Q: The target is a ComF family protein from Pontibacterium, and the binder is a 90-residue minibinder.

Target sequence: MNKHQDNYRLFFSQCVLCKGRTKRTQGICSDCVKDLPWIKHHCPCCFLPQEHDHLCQQCSAKTPAFQSVSALFDYQFPVNQLIAQIKYHDKPVYMAALAELMARHLSNAPQPDVLIPVPLHRSRLRERGYNQAEILARGVGRQLGIPVRCDLLSKTRATAQQMSLDRSSRQKNLKAAFECRPYSAQHIVLIDDVMTTGTTVREICKHLRQSPQQVIDVWVLVRTAEDR

Starting design: MSTEKLEKFFEKIKEGAENKNEDQIFNALEQLEKEVKKVETEKEIEQSKRILRFIKRLVKHAPPEMLKYLKEIEKILKEKEEKIKKKKKQ

The predicted pose of the binder on its target:
């Protein structure tokens, strides 16, 4: 088989981790997939990695605005390196491999009406030149047949106003850091590459929610206990 | 952190394999052997074992000299794992 022709059709010819043979639709071979840092025990609501499968303290103390989080990995080797390479070195093959794996892993989950990528702050977008959550969402949405809306959420300019405002105005501006355009959907999934504290996702859900009947879930590649 | 250095050596080995640079692979394996001796905690050992599994798949057709480094690194990690089991028993 001629491997050069497979490259023109955006099929995978090699595993992105071990360079070994893989199925043409899979960028990470099955042996490497088995050795990834899959989260084994976690909070059933926010998917926080932990030693047990009961609600974490945060979810027990305050009901989150989302119904559930689904995550694949802890932030550990080799996933941490793949994400870092995507972030700073423009590795579309790595993102395609992770998006395919995520889509396949979540193919039996309830499928939403829409995927909405978590917006990147404007300063970070200028630094990187693109939003990884948007690329991930488009890859997952294409494979699962789910529409992607990148135009609904924006992160406002709260940072500059926050520096110039008094204490009470700063708190009000932080709560208005996101804006959501009108939309119509009953089951929404927010999608991002890494979720740490969940503060951003919890705030976004407040701006997304239009009624108590809506289901808002979160899909992330990585969920980690790291505080920052 | 010592595991961060081990992860960097995986990147160097992968780059060496992509560029057919055996010297880069040998140098990274030699440095990995030195750094794995510094691994101490149970978490660090488990992360090092994962890194080694990916390295072994990456270089599985390696010449015998590279395989000697991999065997020594495995021996070091096994010895460290056994020491932790003895401490927990006490």
């Amino acid at each position: 088989m001629n491997k050069h022709q497979d490259n023109y059709r955006l099929f995978f010819s090699q595993c992105v981790l071990c360079k070994g043979r893989t199925k043409r639709t899979q960028g990470i071979c099955s042996d490497c997939v088995k050795d990834l840092p899959w989260i084994k025990h976690h909070c059933p609501c926010c998917f926080l990695p932990q030693e047990h499968d009961h609600l974490c303290q945060q979810c027990s103390a305050k009901t989150p605005a989302f119904q559930s989080v689904s995550a694949l990995f802890d932030y550990q080797f080799p996933v941490n390196q793949l994400i870092a390479q995507i972030k700073y070195h423009d590795k579309p093959v790595y993102m395609a491999a992770l998006a395919e794996l995520m889509a396949r892993h979540l193919s039996n989950a309830p499928q939403p009406d829409v995927l909405i990528p978590v917006p990147l702050h404007r300063s970070r977008l200028r630094e990187r030149g693109y939003n990884q959550a948007e690329i991930l969402a488009r890859g997952v949405g294409r494979q699962l047949g789910i529409p992607v809306r990148c135009d609904l959420l924006s992160k406002t300019r709260a940072t500059a106003q926050q520096m110039s405002l008094d204490r009470s105005s700063r708190q009000k501006n932080l709560k208005a850091a996101f804006e959501c355009r009108p939309y119509s959907a009953q089951h929404i999934v927010l999608i991002d590459d890494v979720m740490t504290t969940g503060t951003t996702v919890r705030e976004i859900c407040k701006h997304l929610r239009q009624s108590p009947q809506q289901v808002i879930d979160v899909w992330v590649l990585v969920r980690t206990a790291e505080d920052r | 952190m010592s595991t961060e250095k081990l992860e960097k050596f995986f990147e160097k080995i992968k780059e060496g394999a992509e560029n057919k640079n055996e010297d880069q692979i040998f140098n990274a394996l030699e440095q990995l052997e030195k750094e794995v001796k510094k691994v101490e905690t149970e978490k660090e050992i488990e992360q090092s074992k994962r890194i080694l599994r990916f390295i072994k798949r990456l270089v599985k057709h390696a010449p015998p000299e590279m395989l000697k480094y991999l065997k020594e690194i495995e021996k070091i990690l096994k010895e460290k794992e056994e020491k932790i089991k003895k401490k927990k028993k006490q």

How does this design sit on the target?

A: The structures and binding outcomes here are all computed predictions, not measurements. On the binder's first helix, Glu7, Phe10 and Glu11 lie around target Phe77 and Gln81, Lys14 reaches target Val16 and Tyr94, and Glu18 pairs with target Lys19. On its third helix, Phe54 nestles against target Leu17, Cys32, Asp35, Phe77 and Pro78, while Arg50, Arg53 and Arg57 gather around target Asp35.

Q: The first trial is Glu7Ala/Arg57Leu. Is it predicted to bind more poorly than the start?

A: Yes, far more poorly. Ala7 loses the hydrogen bond to target Asn80, while Leu57 gives up the salt bridge to target Asp35 and contact with target Cys18. Either substitution could be responsible.

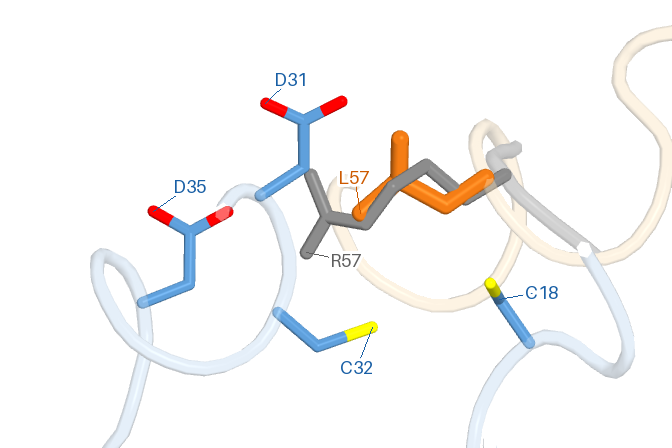
Arg57Leu, with the old side chain gray, the new one orange, and target Cys18, Asp31, Cys32 and Asp35 blue. Only one of the repeated predictions is pictured each time, with dashes for its possible hydrogen bonds; the text follows the consensus of the predictions, so the two can differ.

Q: Does Glu11Trp/Ile51Val enhance predicted binding?

A: No, it is about unaltered, so the start remains the incumbent. Trp11 trades a hydrogen bond to target Gln81 for added contact with target Leu82 and Tyr94, perhaps an even exchange. The smaller Val51 still reaches target Phe77.

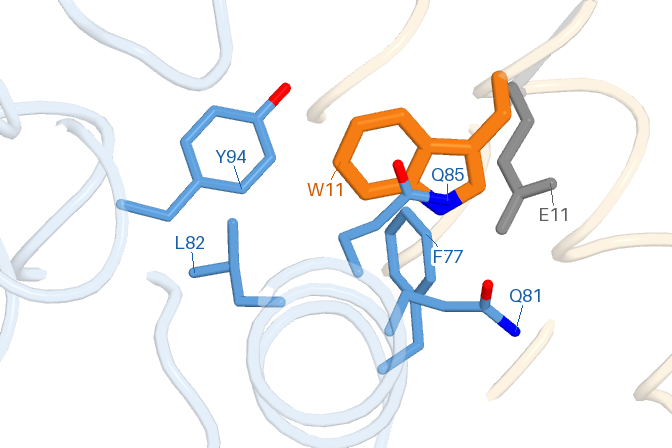
Glu11Trp beside target Gln81, Leu82 and Tyr94.

Q: True or false: Glu11Arg/Ile51Val and the incumbent should bind about equally?

A: False; the variant is predicted to bind worse. Ile51Val is shared with the previous trial, which points to Arg11. It touches target Gln81 without a hydrogen bond, but so does tryptophan, so the cause may be its positive charge or its lack of compensating packing.

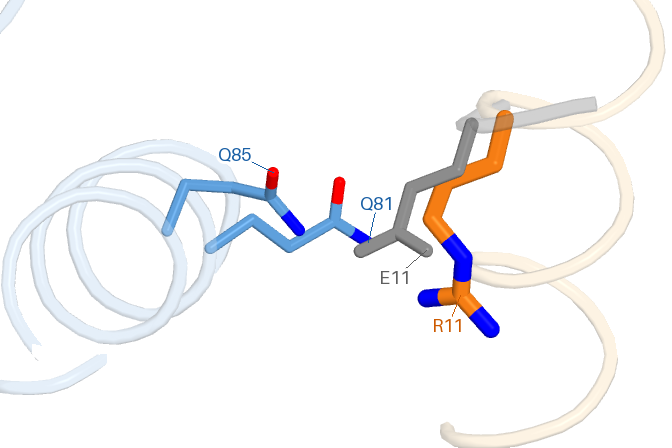
Glu11Arg beside target Gln81 and Gln85.

Q: Is Phe10Met/Glu18Thr expected to bind more tightly than the incumbent?

A: No, much less tightly. Met10 still meets target Phe77, but the short, neutral Thr18 loses the salt bridge to target Lys19. Binder Glu7 also loses its contacts, suggesting that the pair unsettles the first helix.

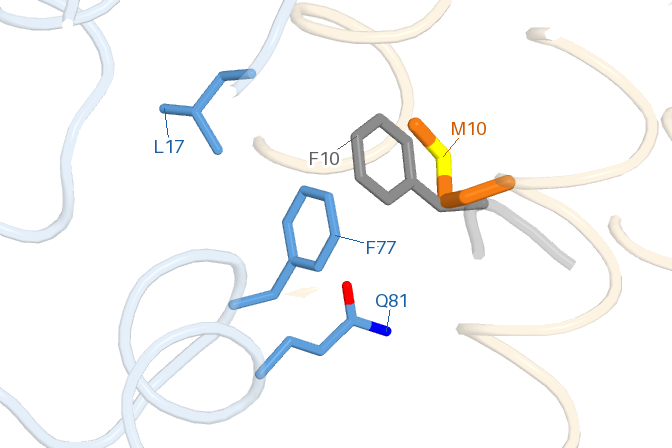
Phe10Met beside target Leu17, Phe77 and Gln81.

Q: Does Gln47Arg/Phe54Arg hurt predicted binding?

A: Yes, severely. The variant cannot be placed reliably on the target, so its contacts are unknown. Binder Gln47 only grazes target Gln76, whereas Phe54 fills a largely hydrophobic patch. Putting a charge there is the likelier cause, though it is not tested alone.

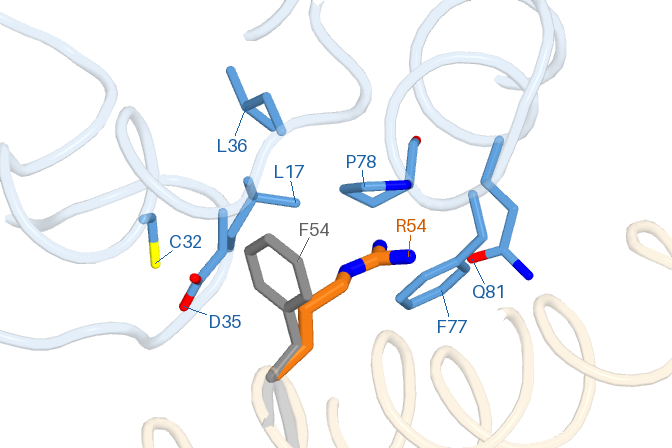
Phe54Arg laid onto the earlier design's pose, near target Leu17, Cys32, Asp35, Phe77 and Pro78.

Q: Should I expect Phe10Tyr/Lys60Arg to boost binding?

A: Yes, a boost is predicted, and this becomes the incumbent. Tyr10 keeps a ring against target Phe77, and its hydroxyl allows a hydrogen bond to the backbone of target Leu17. In a binder loop, Arg60 bonds to the backbone of target Cys18, where lysine has no lasting contact. Either or both may supply the gain.

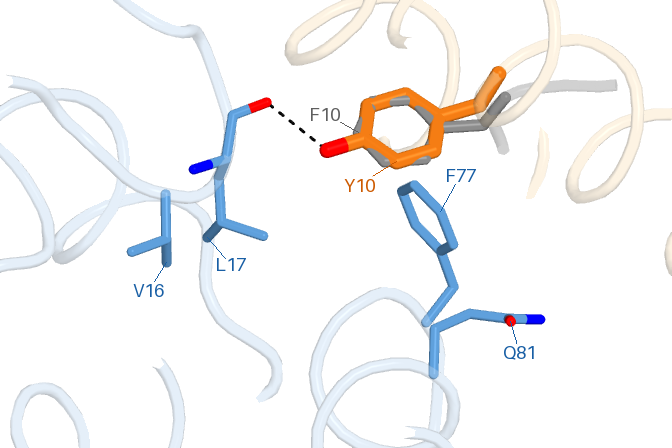
Phe10Tyr beside target Val16, Leu17, Phe77 and Gln81.

Q: My colleague expects Arg53Tyr/Leu58Tyr to bind more poorly than this incumbent. Do the predictions agree?

A: Yes, by a wide margin. Tyr53 only brushes target Asp35, losing the salt bridge. Tyr58 adds contact with target Leu17, but binder Tyr10 and Lys14 lose their hydrogen bonds to the target, possibly because the bulkier ring shifts the fit.

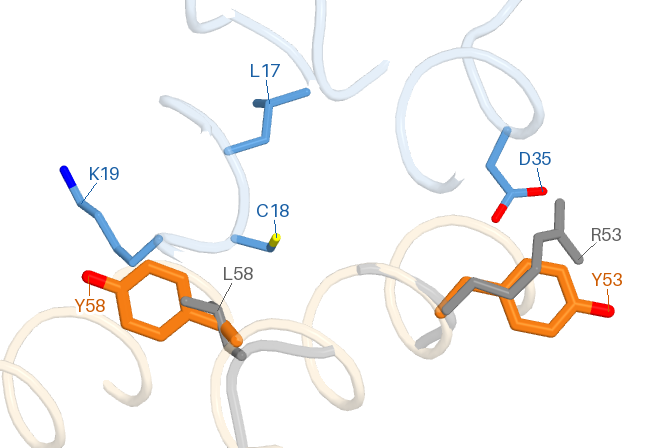
Arg53Tyr/Leu58Tyr beside target Leu17, Cys18, Lys19 and Asp35.

Q: Does Ile51His/Arg53Asn enhance binding?

A: No, it reduces predicted binding. His51 still lies against target Phe77, though it is more polar than isoleucine. Asn53 touches target Asp35 but cannot form a salt bridge. Both trials that remove Arg53 decline, which suggests its charge matters, although neither isolates it.

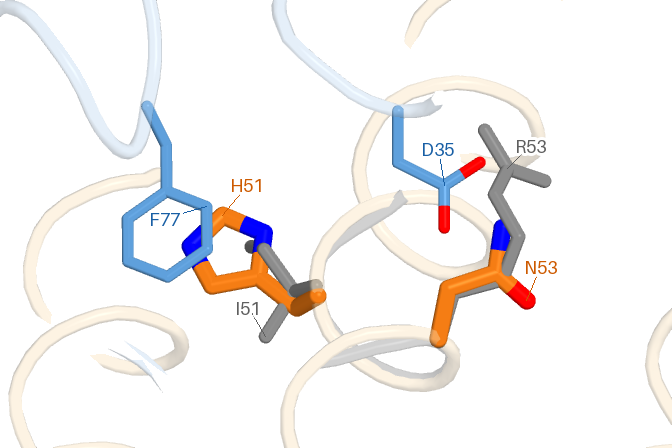
Ile51His/Arg53Asn beside target Asp35 and Phe77.

Q: Suppose I claim that Lys14Phe/Ile73Ala and the incumbent should bind about equally. True or false?

A: False; the variant is predicted to bind better and becomes the incumbent. Phe14 gives up lysine's hydrogen bonds to target Val16 and Tyr94 and rests against target Val16, Leu17 and Lys19. Binder Ala17 gains contact with target Lys19, and binder Glu11 regains a hydrogen bond to target Gln81. Binder position 73 makes no stable target contact either way, so the ring's nonpolar packing is the likelier, but unproven, explanation.

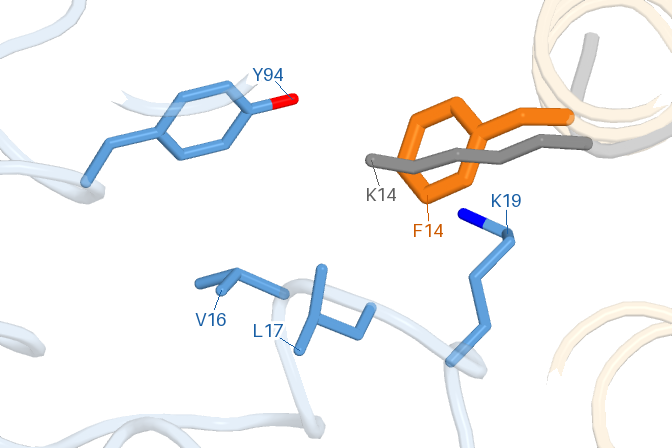
Lys14Phe beside target Val16, Leu17, Lys19 and Tyr94.

Q: Is Lys37Val/Phe54Ile predicted to bind more tightly than that?

A: No, about as tightly, so the incumbent stays. Ile54 touches the same target residues as phenylalanine, suggesting that this patch accepts a hydrophobic side chain without a ring. Binder Phe14 loses contact with target Val16, while position 37 stays out of the interface.

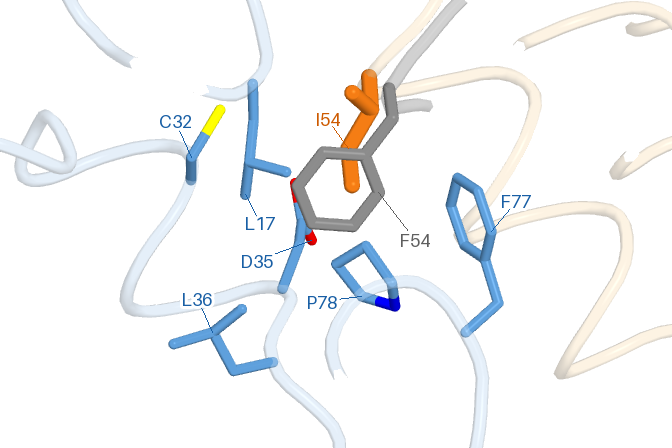
Phe54Ile among target Leu17, Cys32, Asp35, Phe77 and Pro78.

Q: Does Phe54Ile/Arg57Leu hurt binding?

A: Yes, predicted binding falls. Leu57 loses the salt bridge to target Asp35 and contact with target Cys32, and Ile54 here misses target Leu17. Since Phe54Ile is tolerated in the previous trial, Arg57Leu is the main suspect.

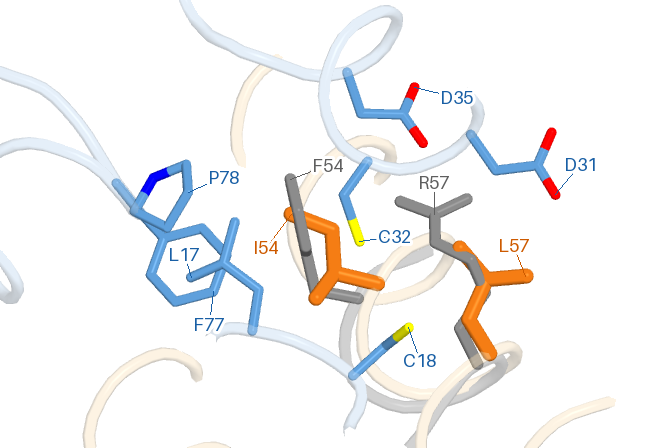
Phe54Ile/Arg57Leu beside target Leu17, Cys18, Asp31, Cys32 and Asp35.

Q: Should I expect a boost from Ala17Val/Glu35Asp?

A: No, expect little change. Binder Val17 leans on target Lys19 just as alanine does, so its extra bulk finds no new partner. The binder's own position 35, on the second helix, does not engage the target.

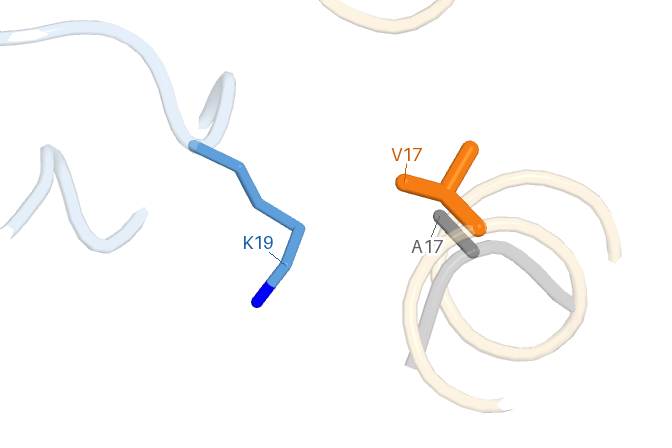
Ala17Val beside target Lys19.

Q: Is it true, as my colleague expects, that Glu11Asn/Glu35Asp binds more poorly than the incumbent?

A: No, predicted binding is comparable. The shorter Asn11 hardly reaches target Gln81 and loses its hydrogen bond, while binder Glu7 exchanges its backbone bond to that residue for a side-chain one. The Glu11 bond appears dispensable.

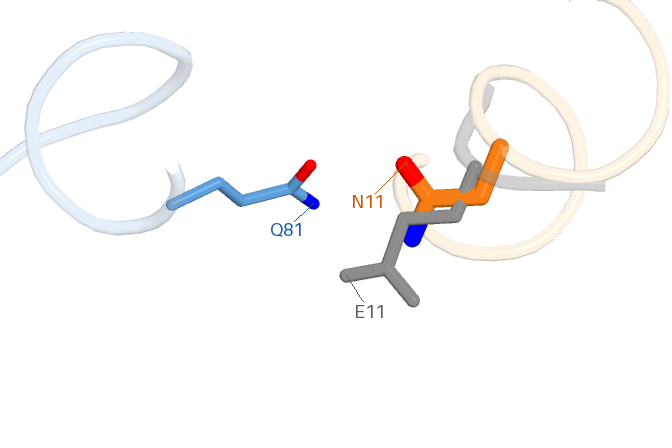
Glu11Asn beside target Gln81.

Q: Does Gln24Leu/Glu35Asp enhance binding?

A: No, computed binding is essentially unaltered. Both positions are on the binder's second helix, with no persistent target contact before or after.

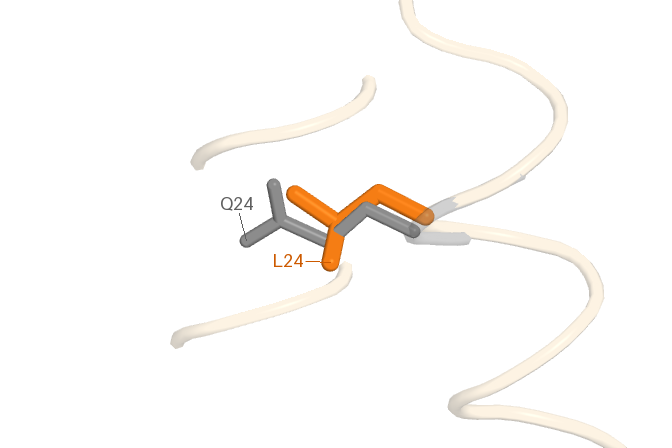
Gln24Leu, with no target residue close enough to draw.

Q: Thr3Ile/Glu7Ala and the incumbent should bind about equally: true or false?

A: True, as modelled. Binder position 3 stays clear of the target. Ala7 keeps contact with target Phe77 but loses hydrogen bonds to target Asn80 and Gln81, while binder Gln47 settles against target Gln76. This tolerance further implicates Arg57Leu in the first trial, although the surrounding sequence differs.

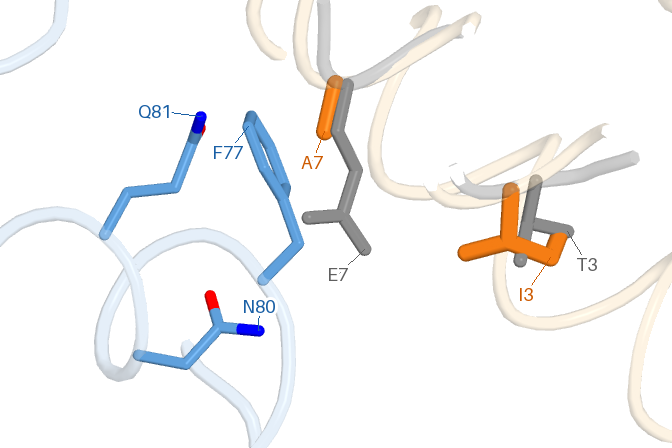
Thr3Ile/Glu7Ala with target Phe77, Asn80 and Gln81.

Q: Does Ala17Glu/Leu58Glu bind more tightly in the predictions?

A: No, less tightly. Binder Glu17 touches target Lys19 without forming a salt bridge. Leu58 sits against target Cys18 and Lys19, whereas Glu58 only skims target Leu17 and Cys18. Lost nonpolar packing is a plausible cause, but the substitutions are not separated.

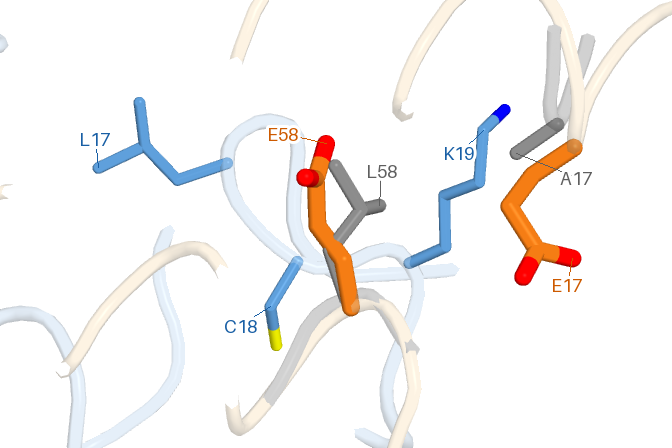
Ala17Glu/Leu58Glu beside target Leu17, Cys18 and Lys19.

Q: Which design comes out best overall?

A: The one carrying Phe10Tyr/Lys14Phe/Lys60Arg/Ile73Ala. It is predicted to bind better than the start, with a confidently modelled interface.

Final design: MSTEKLEKFYEKIFEGAENKNEDQIFNALEQLEKEVKKVETEKEIEQSKRILRFIKRLVRHAPPEMLKYLKEAEKILKEKEEKIKKKKKQ

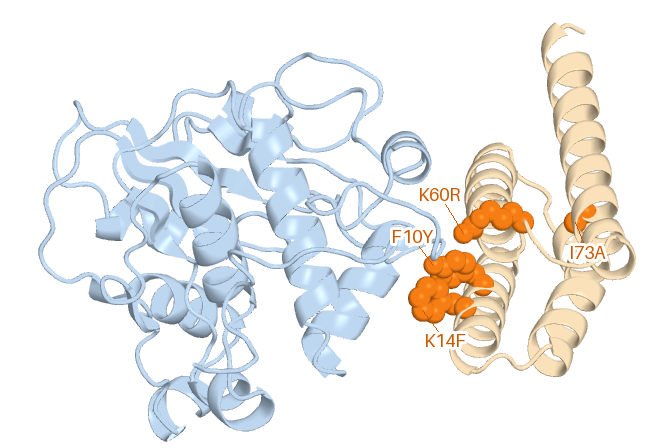
The final complex, with the target pale blue, the binder pale orange, and side chains that differ from the start as orange spheres.

Q: What does this target want from a binder?

A: The predictions favor a hydrophobic centre flanked by matching charges, though paired substitutions make each position's role an inference. On the binder's third helix, that means phenylalanine or isoleucine at 54, isoleucine or valine at 51 against target Phe77, leucine at 58, and arginines at 53 and 57 facing target Asp35. Binder Arg50 also bonds across the interface but is never varied.

Along the target loop from Val16 to Lys19, they favor a binder with tyrosine at 10 and arginine at 60 for backbone hydrogen bonds, phenylalanine at 14 for packing, and glutamate at 18 for the salt bridge. Binder positions 7, 11 and 17 accept the neutral replacements tried, in at least one combination each.

The predictions discourage arginine at binder positions 54 or 11, glutamate or tyrosine at 58, and giving up the salt bridges to target Asp35 and Lys19.